Biochemist: A phenylalanine stands out at this site on the Pseudomonas DUF3757 domain-containing protein, just past an acidic glutamate and aspartate pair. The binder is an antibody Fv, numbered sequentially along each chain.

The target is: MRVLSTALLALFMSGTALAATCPEPKDIKEASTQSTEDGFSGYHYTSADGKWKGFAPNADDKGTKEVQLASLKFVNSQEGSTSTICRYTDAKGGGLSLSSKK

The starting design is: VH: QVQLVQSGAEVKKPGASVKVSCKASGYDFPGSYMNWVRQAPRQGLEWMGMIIVEYNVTRYAQKFKDRVTMTRDTSTSTVYMELSSLRSEDTAVYYCARPKSDRPDYDDDDYWGQGTLVTVSS VL: DIVMTQTPLSLSVTPGQPASISCRSSESLLDSNGYTVLYWYLHKPGQPPQLLIYLVSNRASGVPDRFSGSGSGTDFTLKISRVEAEDVGVYYCMQKDKDPKTFGGGTKVEIK

What kind of evidence do we have?

Structural biologist: Every structure and outcome here is a computed prediction, untested by experiment. Each step is compared with the baseline, the best design so far.

Biochemist: What does VH G31L do?

Structural biologist: The glycine only grazes target Ile85. With leucine, predicted binding is much stronger, and this becomes the baseline. Leu31 rests against target Ile85 and Ser99, probably covering nonpolar surface that glycine leaves exposed. Elsewhere, VH Asp105 gains a salt bridge to target Lys53.

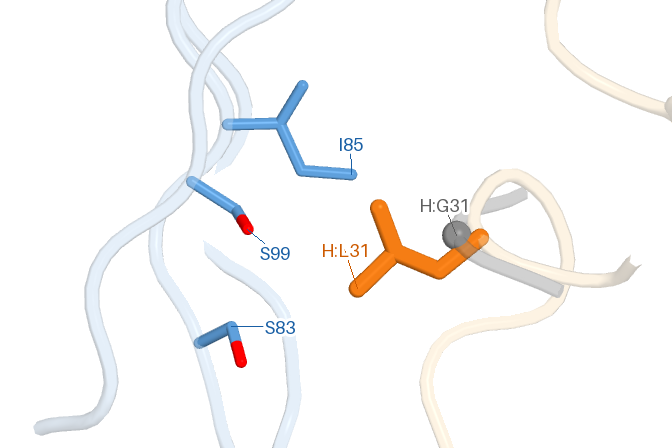
VH G31L near target Ser83, Ile85 and Ser99, with the old residue gray, the new one orange and the target's residues blue. In every panel, a dashed line is a polar contact in that particular model; the text goes by what most predictions agree on, which may be fewer bonds.

Biochemist: And replacing that aspartate, with VH D105I?

Structural biologist: That gives up the bridge to target Lys53 and scores far below the baseline. Isoleucine lies against target Asp38, likely a poor partner for a hydrocarbon side chain, and VH Glu54 loses its packing with target Arg87.

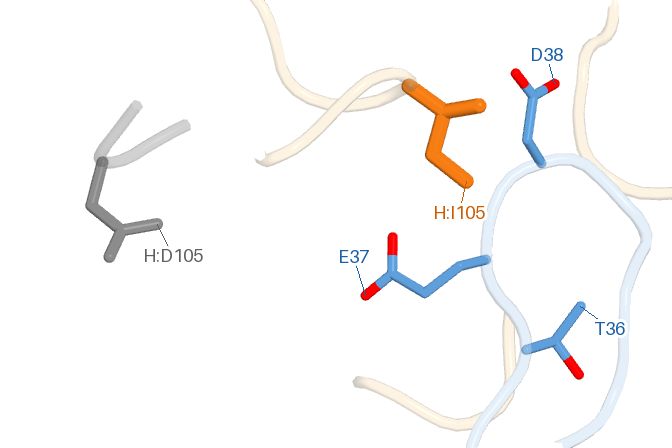
VH D105I near target Thr36, Glu37 and Asp38, with the old binder laid onto the new pose.

Biochemist: What about VH E54H?

Structural biologist: Glu54 forms a salt bridge with target Arg87 and a hydrogen bond with target Ser97. The substitution is predicted to be strongly deleterious. No reliable pose emerges, so the new contacts are unknown, but a mostly uncharged histidine presumably cannot replace the carboxylate.

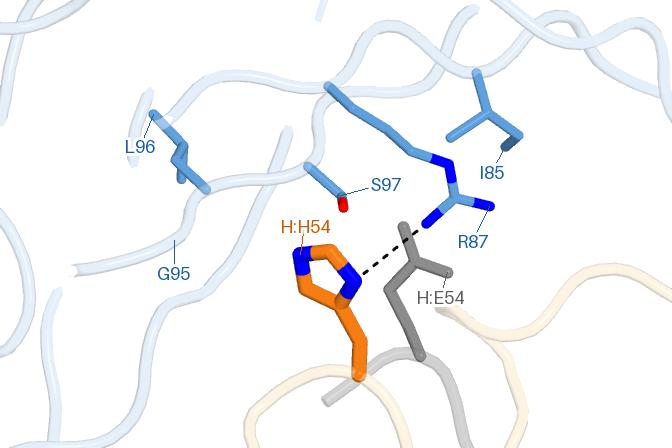
VH E54H with target Ile85, Arg87 and Ser97.

Biochemist: Suppose VH G26L and Y33R come together.

Structural biologist: Gly26 skims target Ser81, while Tyr33 leans on target Glu37 and Asp38. Predicted affinity is far lower. Leu26 stays marginal, and Arg33 forms salt bridges with both acids. Those contacts don't explain the drop, and neither substitution can be blamed alone.

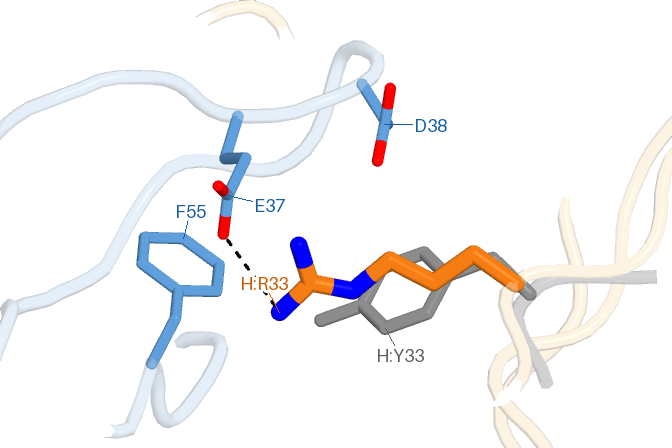
VH Y33R with target Glu37, Asp38 and Phe55.

Biochemist: How does VH P99R fare?

Structural biologist: Pro99 hardly reaches target Asp38. The step is predicted to be neutral, so the baseline stays. Arginine hardly reaches it either. The bridge from VH Asp105 to target Lys53 disappears, suggesting that its loss alone doesn't account for the D105I result.

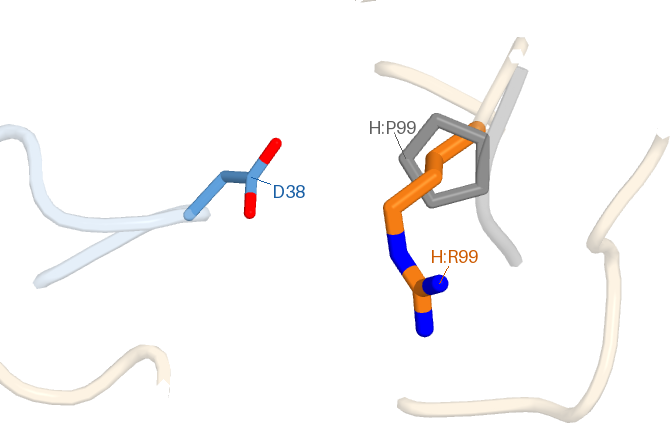
VH P99R beside target Asp38.

Biochemist: What about VH V57L with VL K101F?

Structural biologist: VH Val57 touches target Phe40, and VL Lys101 holds target Asp38 through a salt bridge and a backbone hydrogen bond. The pair is computed to be favorable, and both are carried forward. The leucine reaches target Pro57 as well as Phe40, while the phenylalanine lies over target Asp38 and Gly39. Broader packing is the likely gain, though the credit can't be divided.

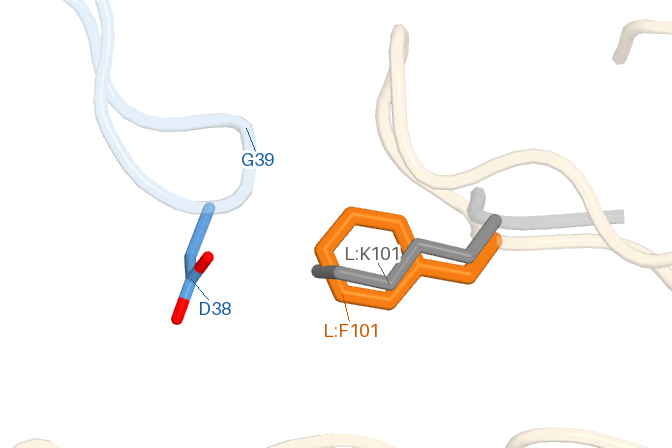
VL K101F with target Asp38 and Gly39.

Biochemist: And VH R103N with VL K96Q?

Structural biologist: Arg103 contacts target Glu37 and hydrogen-bonds to target His44; Lys96 makes a salt bridge with target Asp38. Predicted binding is weaker. Asn103 hydrogen-bonds to Glu37 but leaves His44, and Gln96 almost loses Asp38. From this step alone, either loss could be responsible.

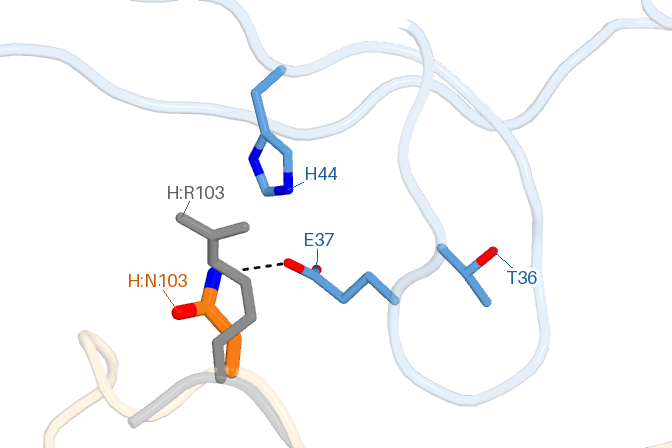
VH R103N with target Thr36, Glu37 and His44.

Biochemist: What does VL K96Y do alone?

Structural biologist: Lys96 packs against target Asp38 besides pairing with its charge. Predicted affinity is essentially unchanged, and lysine stays. Tyrosine keeps the packing without the salt bridge, so contact may matter more here than charge.

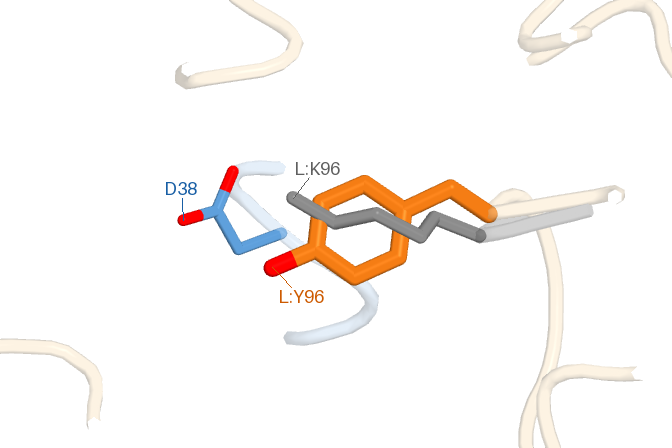
VL K96Y beside target Asp38.

Biochemist: And VL D99H, in the same loop?

Structural biologist: Asp99 has no lasting contact with the target. Histidine is predicted to be beneficial and joins the baseline. It hydrogen-bonds to the backbone of target Asp38 and sits against target Gly39 and Phe40. Those contacts probably help, as may removing a negative charge near an acidic stretch.

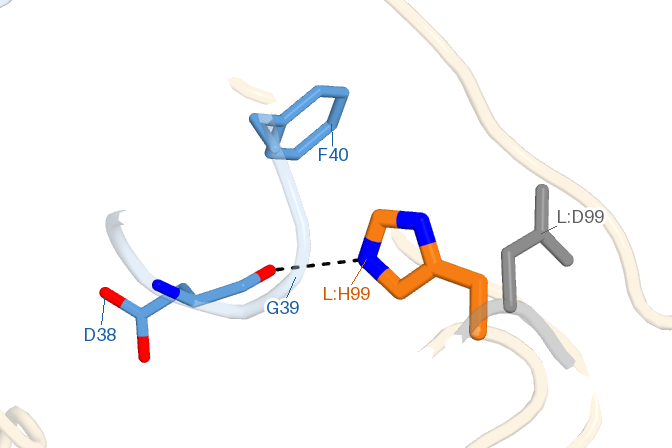
VL D99H with target Asp38, Gly39 and Phe40.

Biochemist: What happens with VH L57P?

Structural biologist: The leucine spans target Phe40 and Pro57. This variant scores below the baseline. The new proline only brushes them, which suggests the position needs a nonpolar side chain with enough reach.

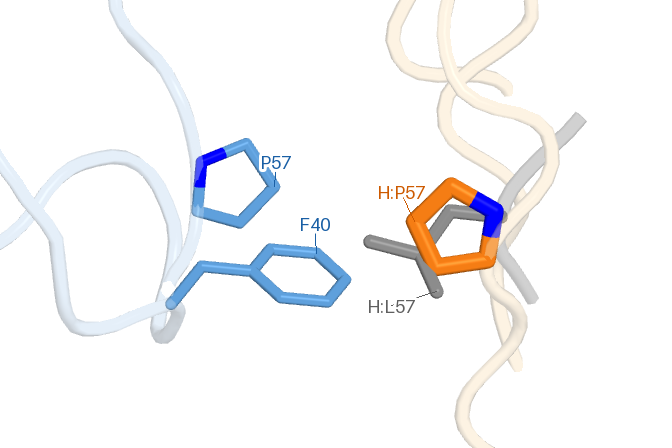
VH L57P with target Phe40 and Pro57.

Biochemist: How about VH R103N with VL D97V?

Structural biologist: Arg103 rests on target Glu37 and His44, while Asp97 grazes target Thr36 and Gly39. The pair scores level with the baseline and isn't kept. Asn103 makes only faint contact, and Val97 just skims Gly39, so neither original side chain seems essential.

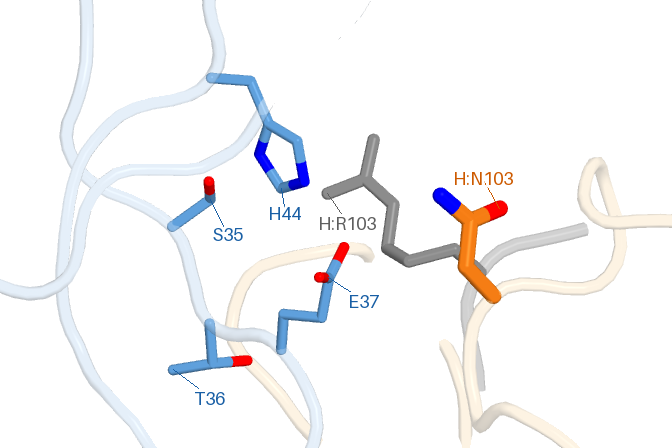
VH R103N near target Ser35, Thr36, Glu37 and His44.

Biochemist: And VH R103N by itself?

Structural biologist: Removing the arginine, with its hydrogen bond to target His44, is predicted to be neutral. Asparagine bonds to target Glu37 instead, and the baseline keeps arginine. This points toward VL K96Q as the cost in the earlier pair, although the baseline has changed since.

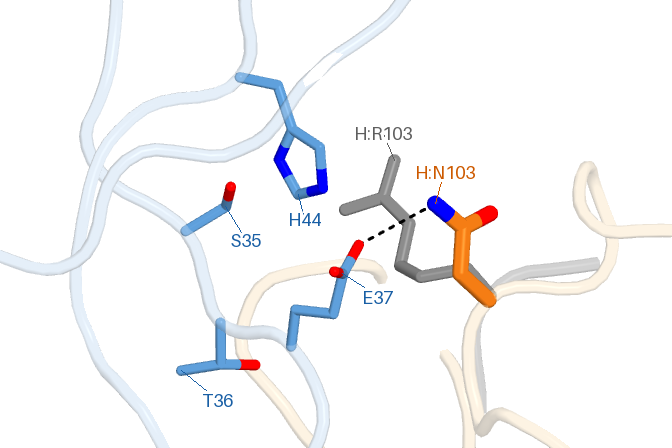
VH R103N alone, with target Ser35, Thr36, Glu37 and His44.

Biochemist: What about VL N33D?

Structural biologist: Asn33 hydrogen-bonds to the backbone of target Thr36. Predicted binding is about the same, so asparagine remains. Aspartate also bonds to that backbone and touches target Ser35; the similar shape probably lets either serve.

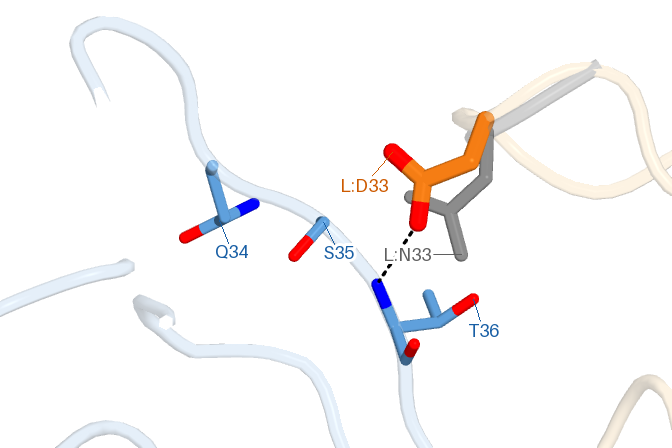
VL N33D with target Gln34, Ser35 and Thr36.

Biochemist: Suppose VH Y33K accompanies VH R103N.

Structural biologist: Tyr33 lies against target Glu37 and Asp38, hydrogen-bonding to the former, and Arg103 meets target Glu37 and His44. The combination is computed to be neutral and is set aside. Lys33 bridges to both acids, while Asn103 bonds to Glu37. As with the Y33R variant, new salt bridges here bring no evident advantage over tyrosine.

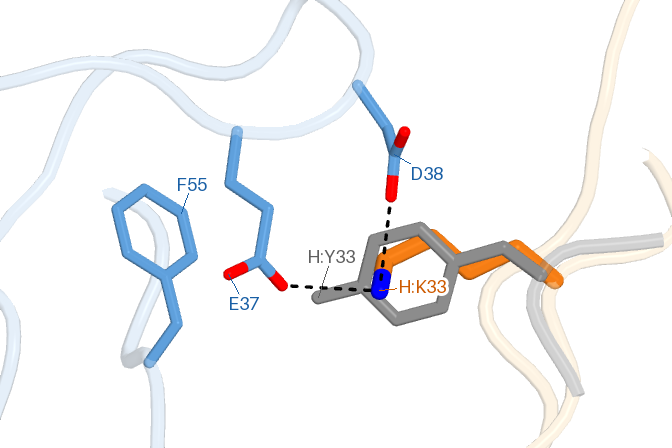
VH Y33K with target Glu37, Asp38 and Phe55.

Biochemist: What does VH E54A do?

Structural biologist: It removes the carboxylate that engages target Arg87 and Ser97. Predicted affinity is much lower. Alanine makes no stable contact, the pose shifts, and neighboring VH Tyr55 lets go of target Leu96 and Ser97. Together with E54H, this suggests that the glutamate anchors its loop on the target.

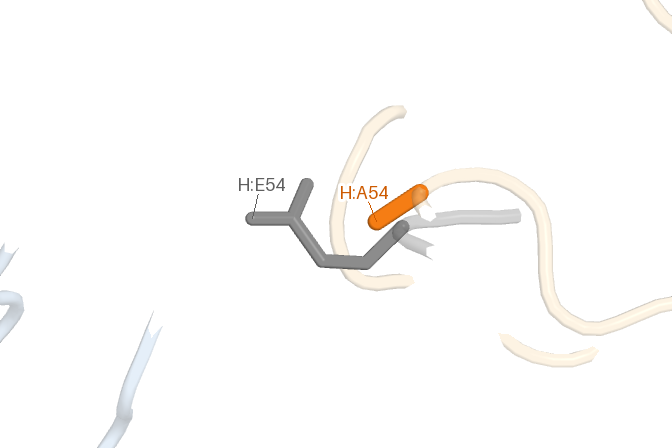
VH E54A, with the old binder laid onto the new pose and no target residue near enough to draw.

Biochemist: And VH R103N with VH Y106D?

Structural biologist: Arg103 touches target Glu37 and His44, and Tyr106 hydrogen-bonds to that same glutamate. The variant scores on a par with the baseline, which stands. Neither new residue holds a contact, and the salt bridges to target Lys53 and Lys101 vanish too. These CDR-H3 interactions apparently contribute little overall.

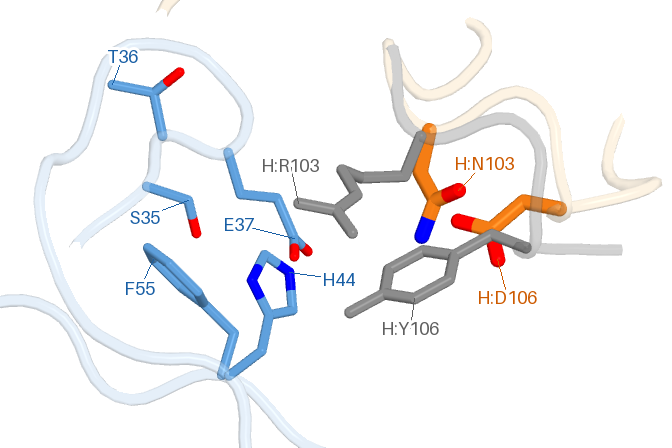
VH R103N and Y106D near target Thr36, Glu37, His44 and Phe55.

Biochemist: How does VH D28E fare?

Structural biologist: Asp28 sits against target Gly80 and hydrogen-bonds to the backbone and side chains of target Ser81, Thr82 and Ser83. The substitution is computed to be highly unfavorable. Glutamate retains part of the network but loses Ser83 and the Thr82 side chain. The charge is identical, so the extra length probably spoils the fit.

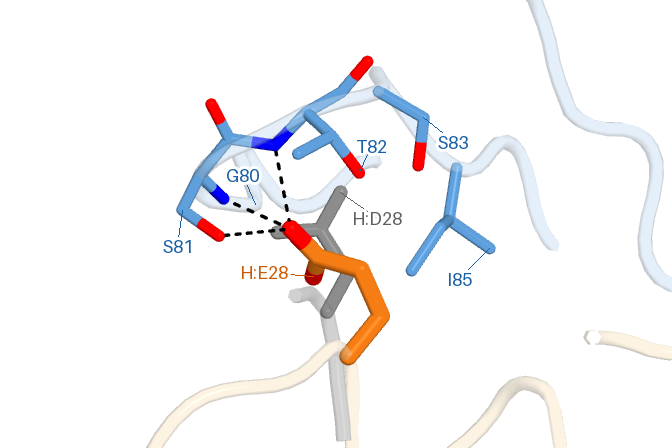
VH D28E with target Gly80, Ser81, Thr82 and Ser83.

Biochemist: What about VH D105E with VL H99F?

Structural biologist: Asp105 pairs with target Lys53, while His99 bonds to the target Asp38 backbone and touches Gly39 and Phe40 beside it. The step is predicted to be deleterious. Glu105 loses the bridge and only grazes target Glu37, Asp38 and His44. Phe99 keeps the packing without the hydrogen bond. An acid near other acids, or that missing bond, could be the cause.

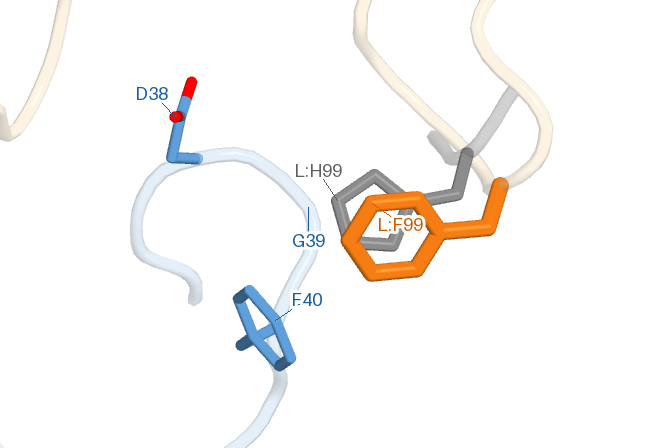
VL H99F with target Asp38, Gly39 and Phe40.

Biochemist: Which design ranks highest overall?

Structural biologist: The one carrying VH G31L and V57L with VL D99H and K101F. It scores far above the start, and its interface is predicted with confidence.

Its sequence is: VH: QVQLVQSGAEVKKPGASVKVSCKASGYDFPLSYMNWVRQAPRQGLEWMGMIIVEYNLTRYAQKFKDRVTMTRDTSTSTVYMELSSLRSEDTAVYYCARPKSDRPDYDDDDYWGQGTLVTVSS VL: DIVMTQTPLSLSVTPGQPASISCRSSESLLDSNGYTVLYWYLHKPGQPPQLLIYLVSNRASGVPDRFSGSGSGTDFTLKISRVEAEDVGVYYCMQKDKHPFTFGGGTKVEIK

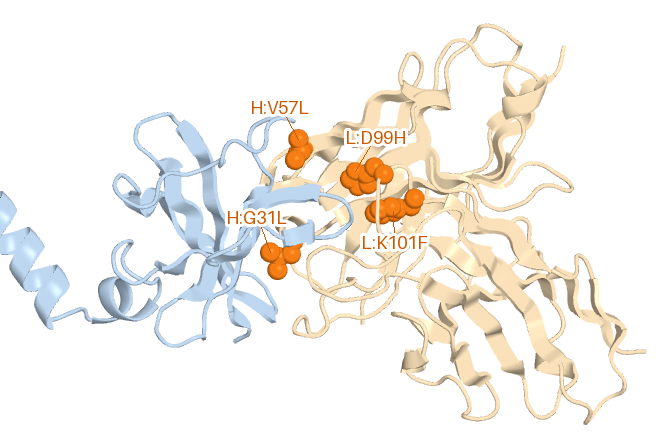
The whole final complex, with the target pale blue, the binder pale orange and side chains that differ from the start as orange spheres.

Biochemist: So what does this target want from a binder?

Structural biologist: The predictions favor precisely placed acids: VH Asp28 against target Ser81 to Ser83, and VH Glu54 against target Arg87 and Ser97. They favor nonpolar reach, with VH Leu31 on target Ile85 and VH Leu57 across target Phe40 and Pro57. Along target Asp38 to Phe40, they favor VL His99, which both packs and hydrogen-bonds, and VL Phe101, though its support comes only alongside VH Leu57. VL position 96 accepts lysine or tyrosine, and VH positions 103 and 106 appear tolerant.

They argue against lengthening VH Asp28, removing the acid at VH 54, and placing proline at VH 57 or isoleucine at VH 105. Nor do they reward simply adding positive charge near target Glu37 and Asp38, where close packing and backbone hydrogen bonding seem to count for more.